# Designing a minibinder for a Nocardia acyl carrier protein

The target is an acyl carrier protein from Nocardia.

Target sequence: MVHSRRALTTAAVTAVAELLGVDETAVCTSAPFADLGLNSTQLARLTARLEDAMGVEVELSAIFDYPDIDQLVEYLAMR

Starting binder sequence: MSKKERLEIKRANLRTYRGNRELLREAIELYEEQVEEAEEENEEEGDEEVAEEIRRLKREIRSSKEVLA

This is the structural model for those sequences.
Amino acid sequence: MVHSRRALTTAAVTAVAELLGVDETAVCTSAPFADLGLNSTQLARLTARLEDAMGVEVELSAIFDYPDIDQLVEYLAMR
Amino acid sequence: MSKKERLEIKRANLRTYRGNRELLREAIELYEEQVEEAEEENEEEGDEEVAEEIRRLKREIRSSKEVLA
């Protein structure tokens, strides 16, 4: 299954918004996860949510190497 | 992306995490493990650019640990 960058971004925005308890419009895709206020437990949950929603395996190390939604999506789309 | 570039990314990301102590700690632990792996691989390959980036990343890790102290 091939996922577009738009589909991956939408899934990531939804997951981050749910983890933070905010509206999706409040999620800045270019802001680092650390600046959005996500903790390590929430980042692990983010990987699980992306796997569930899109069937895309996401290793936790990728979250640290690609630390905002824009960078993470680019990585996931290109691999 | 080259091994050198991947190491440069990790070094830059430690600076990104300086404002979040929990994530900085996690990144340090992850990157220390990856540095050990990179050192082992590079001992066989002998790539001086990679070796220099490993040293830079180790220095940034040490600096980041001081931030946590």

All structures and binding effects described here come from computation, not from measurement.

## The helix faces and the connecting loop

Is Y17I, in the binder's first helix, harmful or helpful?

Very harmful, according to the prediction, so the starting design remains the running best. Y17 rests against the target's A34 and F64 and hydrogen-bonds to the F64 backbone. With isoleucine, the binder has no reliable placement on the target, probably because this shorter side chain lacks both the ring and the hydroxyl.

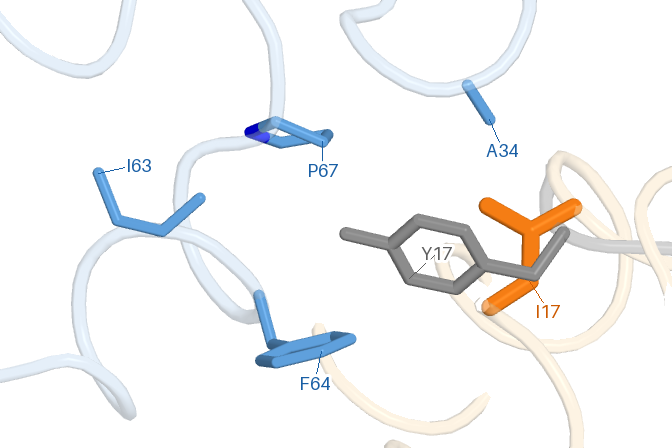
Y17I laid onto the earlier pose near target A34, F64 and P67, with the old side chain gray, the new one orange and target residues blue. Each close-up shows one of several predicted models, with close polar atoms joined by dashes; the discussion ignores those that don't recur across predictions.

Is the binder improved by I9R, in the first helix?

It appears so: predicted binding improves, and R9 joins the running best. Isoleucine only grazes the target's D65. Arginine lies against target D65 and Y66 and hydrogen-bonds to Q71 and the D65 backbone. Its length and polar tip seem to reach partners that isoleucine cannot.

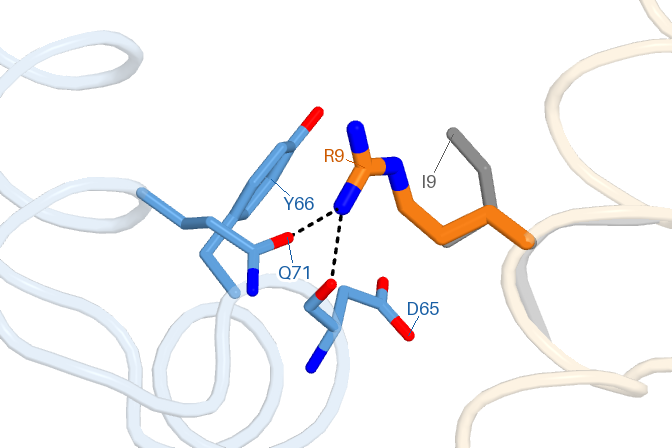
I9R beside target D65, Y66 and Q71.

Is the E22L variant, changed early in the second helix, worth synthesizing for tighter binding?

No, it is predicted to bind far worse. E22 contacts the target's N39 and hydrogen-bonds to its S40, whereas leucine finds no lasting partner. The binder's N20 also loses its hold on target A34. A purely nonpolar side chain appears poorly suited to this polar spot.

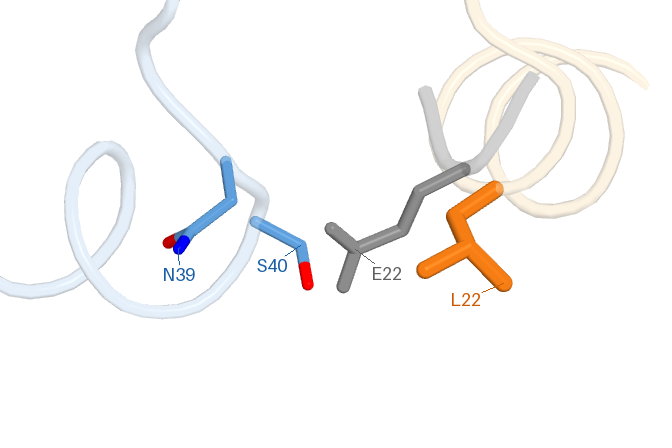
E22L beside target N39 and S40.

Would the binder bind better or worse after N20D in its loop, plus E22I and L30F in the second helix?

Far worse, the prediction suggests, with no dependable bound arrangement. Beforehand, N20 hydrogen-bonds to the target backbone at A34 and L38, E22 bonds to target S40, and L30 sits against target S61 and F64. Lost hydrogen bonding or the bulkier ring could be responsible, but this step cannot separate them.

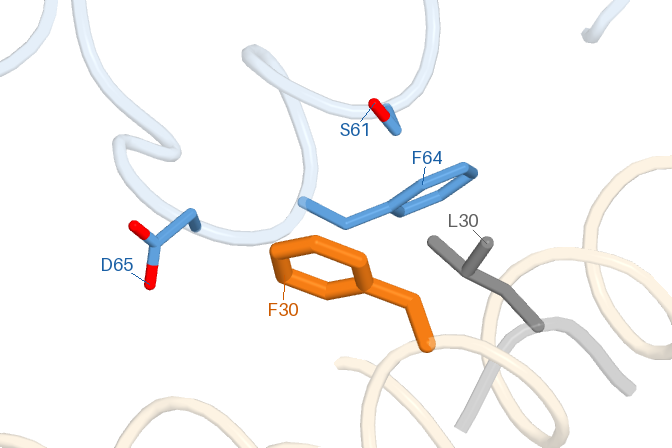
L30F beside target S61, F64 and D65.

Is R9Q in the first helix, combined with L23V and L30K in the second, harmful or helpful?

Strongly harmful to predicted binding, and the binder's placement becomes uncertain. L23 normally nestles among the target's A34, N39, S40, L43 and F64, a space valine may underfill. Lysine would bring a charge beside target F64, and glutamine may not reach R9's partners. Any of these could contribute.

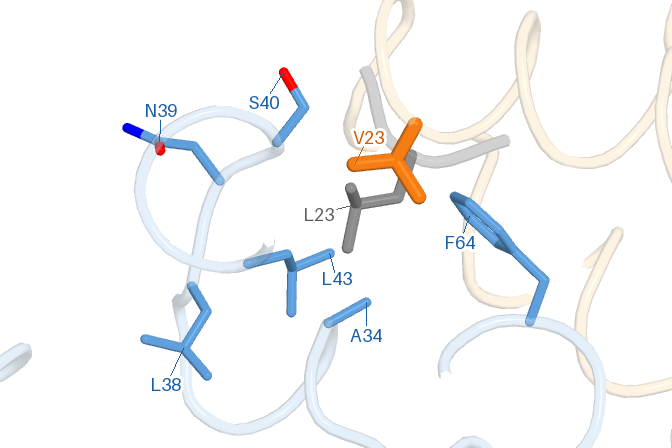
L23V among target A34, N39, S40, L43 and F64.

Is the binder improved by Y17R in the first helix, with E22D and A27M in the second?

It appears not; computed binding worsens sharply, and no convincing complex emerges. In the running best, Y17 and A27 both touch the target's F64, while E22 bonds to target S40. Arginine removes the ring, methionine may crowd F64, and aspartate shortens the reach toward S40, though their separate effects are unknown.

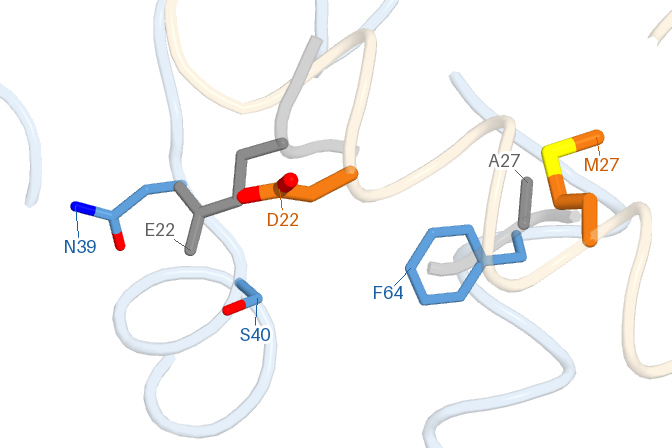
A27M and E22D laid onto the earlier pose near target N39, S40 and F64.

Is the R9A variant, in the first helix, worth making if the goal is tighter binding?

No, it is expected to bind much worse. Alanine keeps none of arginine's contacts with the target's D65, Y66 and Q71, and the binder's N20 loses its bond to the target backbone at A34. This supports the idea that position 9 benefits from a long side chain that donates hydrogen bonds.

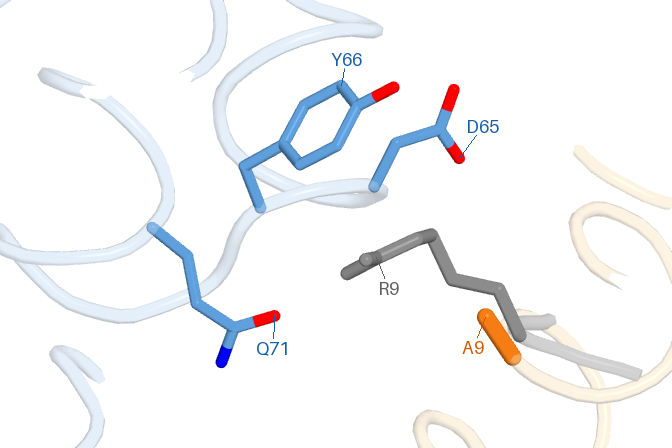
R9A beside target D65, Y66 and Q71.

Would binding be better or worse after N13D, in the first helix?

Far worse, as modelled. N13 hydrogen-bonds to the target backbone at F64 and D65 and leans on P67; with aspartate, the binder has no trustworthy docked position. The shapes are similar, but aspartate lacks the amide's hydrogen-bond donor and adds negative charge near target D65. Either could explain the loss.

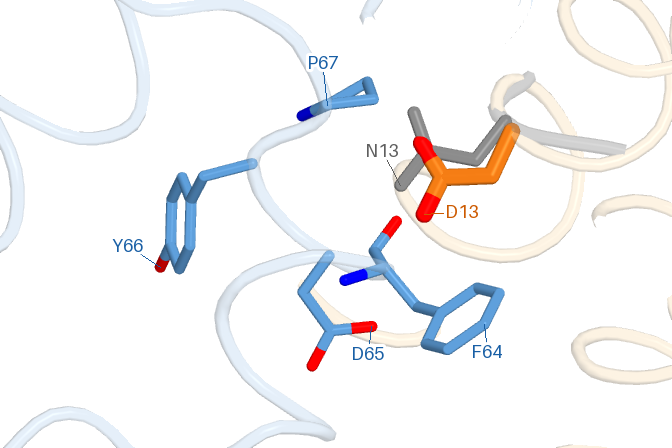
N13D laid onto the earlier pose near target F64, D65 and P67.

Are R9Q and N13D in the first helix, together with E22V in the second, harmful or helpful?

Very harmful in the prediction, which settles on no clear binding mode. The changes replace side chains that hydrogen-bond to the target's Q71, its backbone at F64 and D65, and its S40. N13D alone already causes a large drop, so this step says little about the other two.

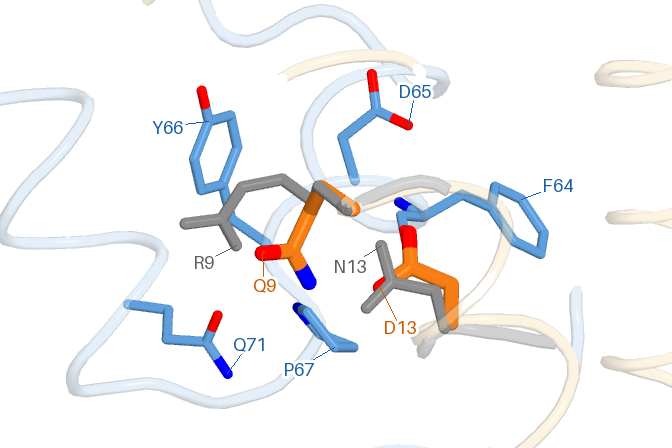
N13D and R9Q laid onto the earlier pose near target F64, D65, Y66, P67 and Q71.

## The edges of the interface

Is the binder improved by E22S, early in the second helix?

It appears so: modelled binding is better, and S22 is carried forward. Like glutamate, serine touches the target's N39 and hydrogen-bonds to the S40 side chain, but it also bonds to the S40 backbone. A short hydroxyl-bearing side chain, able to donate and accept, seems to fit this site more closely.

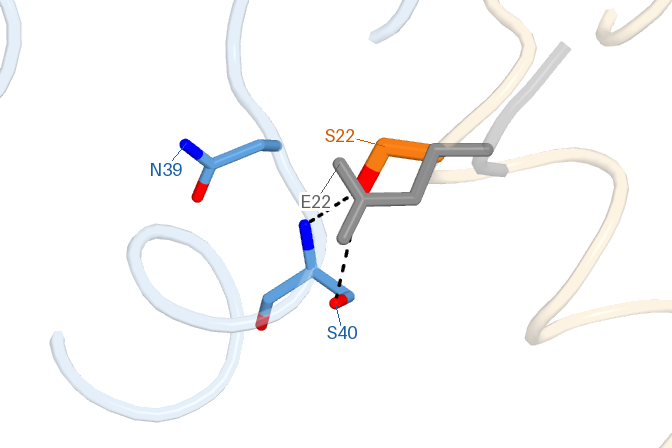
E22S beside target N39 and S40.

Is the R6M variant, early in the first helix, worth synthesizing for tighter binding?

Yes, likely worth it: it is predicted to bind better, and M6 enters the running best. Arginine has no stable target contact here, while methionine brushes the target's D65 and Y66. A flexible nonpolar side chain may settle against this edge, although such light contact only partly explains the gain.

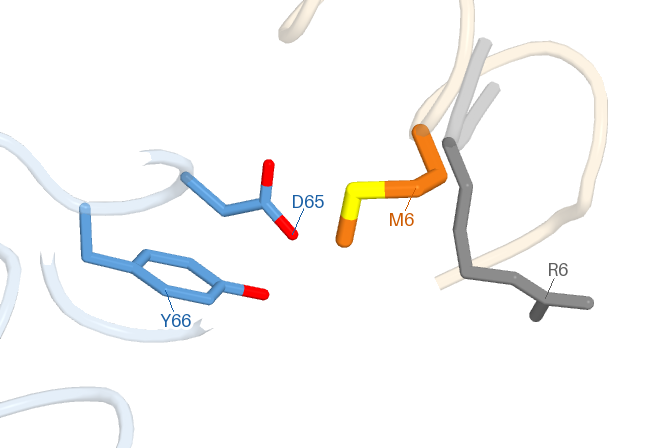
R6M beside target D65 and Y66.

Would the binder bind better or worse after Q34E, in the second helix?

Neither; predicted binding is similar, and the running best keeps Q34. Glutamine only skims the target's S61, so there is little to lose. Glutamate puts a negative charge near the target's D65, which might repel it, but surrounding water may soften the effect.

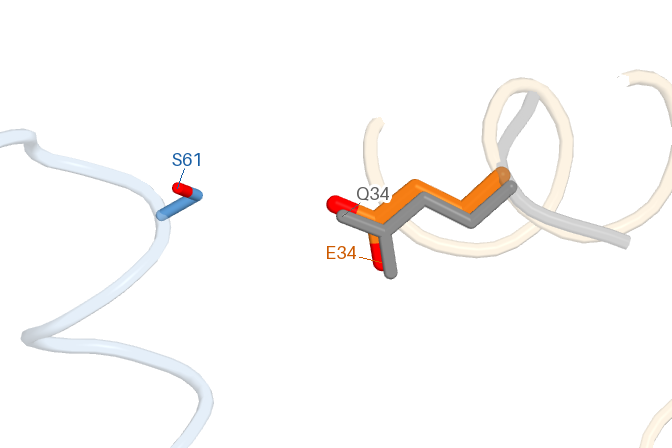
Q34E beside target S61.

## The loop and its flanking helices

Is N20V, in the loop after the first helix, harmful or helpful?

Severely harmful, the computation suggests. N20 rests on the target's A34 and hydrogen-bonds to the backbone of A34 and L38. Valine's side chain cannot make those bonds, and its branching may strain the binder's loop. The variant cannot be placed on the target with confidence.

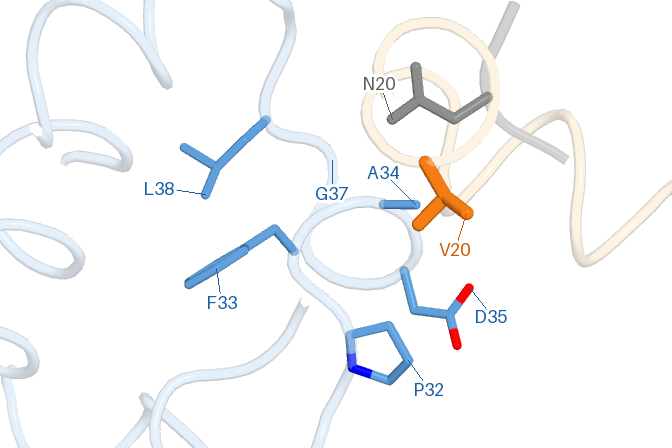
N20V laid onto the earlier pose near target A34, G37 and L38.

Is the binder improved by N20T, at the same loop position?

It appears not; predicted binding falls steeply. Threonine loses asparagine's bonds to the target backbone and makes only glancing contact with A34. The binder's S22 also loses its contacts with target N39 and S40. Polarity alone seems insufficient, and N20 may help position the start of the second helix.

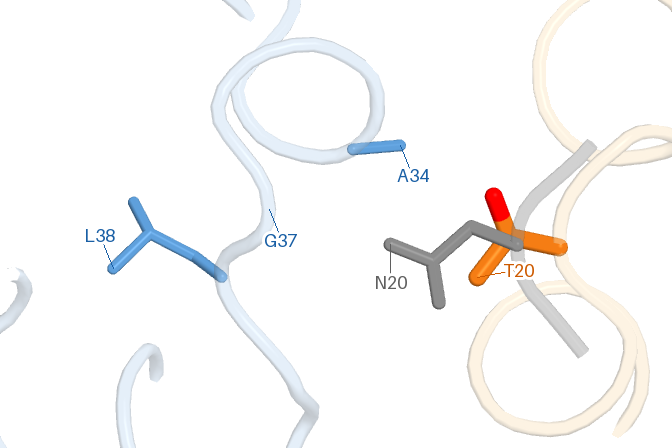
N20T beside target A34, G37 and L38.

Is the R25I variant, in the second helix, worth making for tighter binding?

Probably not; computed binding looks about the same, and R25 stays. Neither arginine nor isoleucine holds a consistent contact with the target, which probably explains why such a large shift in chemistry matters so little.

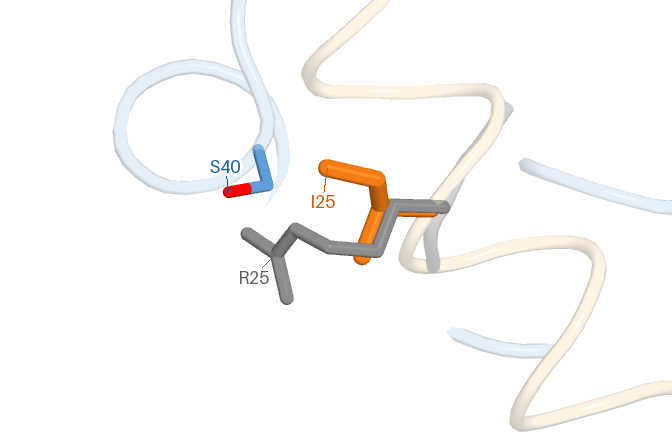
R25I shown with target S40.

Would binding be better or worse after N13I, in the first helix?

Much worse, by prediction. Isoleucine lies against the target's D65 and P67, but asparagine's bonds to the target backbone are gone. The binder's T16 also loses contact with target P32, and its Y17 with target P67. Together with N13D, this suggests that neither nonpolar contact nor a similar shape can replace the amide.

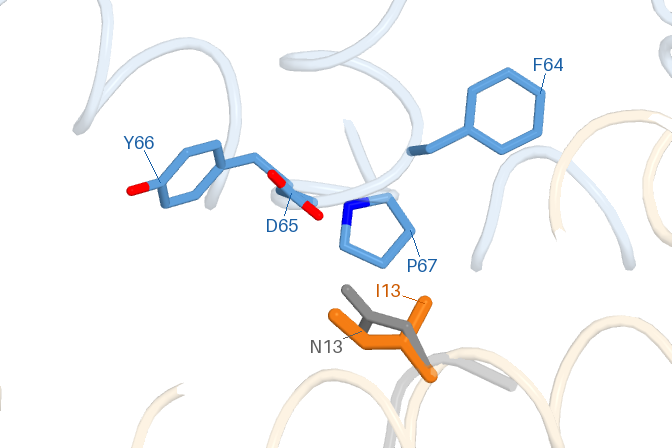
N13I beside target F64, D65 and P67.

Is N20S, in the binder's loop, harmful or helpful?

Harmful to predicted binding, though less so than valine or threonine. Serine only brushes the target's A34 and L38, where asparagine bonds to their backbone, and the binder's S22 again loses target N39 and S40. The loop may tolerate an unbranched side chain more easily, but serine seems too short to do asparagine's job.

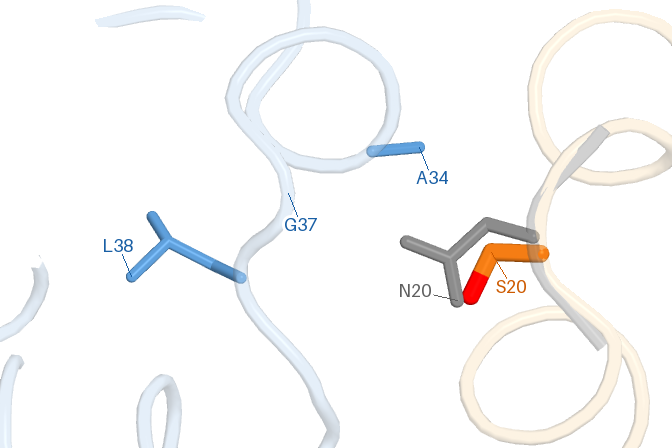
N20S beside target A34, G37 and L38.

Is the binder improved by E26T, L30I and Q34E, all along the second helix?

It appears so: predicted binding improves, and all three enter the running best. T26 keeps glutamate's contact with target F64 and adds a hydrogen bond to target S40. I30, like leucine, sits against target S61 and F64, while position 34 trades a faint touch on S61 for a like charge near D65.

Elsewhere, the binder's S22 gains a bond from its own backbone to target S40, and L23 reaches target F33, suggesting a more closely seated helix. Q34E alone is about neutral, which points toward the other two changes, but neither is tested separately.

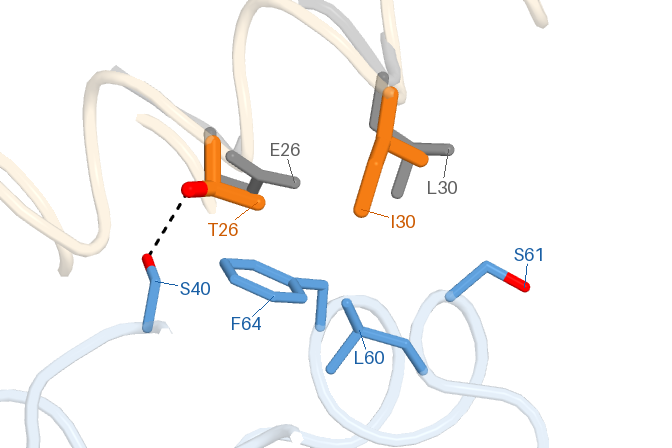
E26T and L30I beside target S40, S61 and F64.

## The whole interface

The best design overall carries R6M, I9R, E22S, E26T, L30I and Q34E. It is predicted to bind far better than the starting design, with a confidently modelled interface.

Final binder sequence: MSKKEMLERKRANLRTYRGNRSLLRTAIEIYEEEVEEAEEENEEEGDEEVAEEIRRLKREIRSSKEVLA

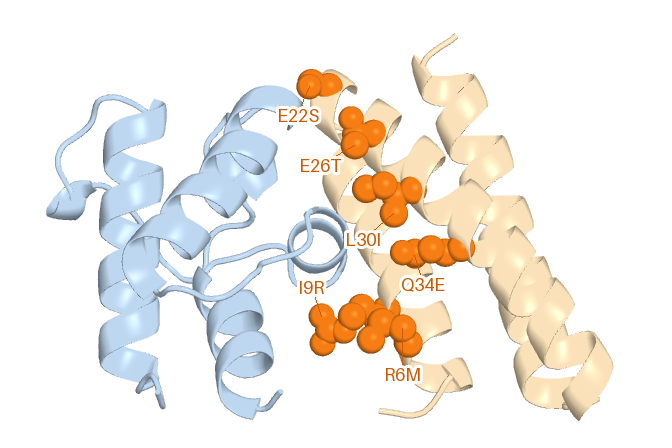
The whole final complex, with the target pale blue, the binder pale orange and side chains that differ from the start as orange spheres.

The predictions favor a binder that surrounds the target's F64 with nonpolar surface and hydrogen-bonds to the nearby backbone. The binder's Y17, L23, T26, A27 and I30 supply that surface, while R9, N13, Y17 and Y31 bond to the backbone at target F64 or D65. Single changes support a long arginine at 9, an amide at 13, tyrosine at 17 and methionine at 6. The binder's K10 forms a salt bridge with target D65, although neither it nor Y31 is varied.

Along the target's stretch from A34 to S40, the predictions favor compact polar side chains: asparagine at binder position 20, serine at 22 and, less certainly, threonine at 26.

They argue against replacing N13 or N20, even with close relatives, and against trading the hydrogen bonds at 9, 17 or 22 for purely nonpolar side chains. Shrinking L23, enlarging A27, or putting a ring or charge at 30 also calls for caution, though that evidence comes only from combined changes. Binder positions 25 and 34 appear to tolerate the changes tried.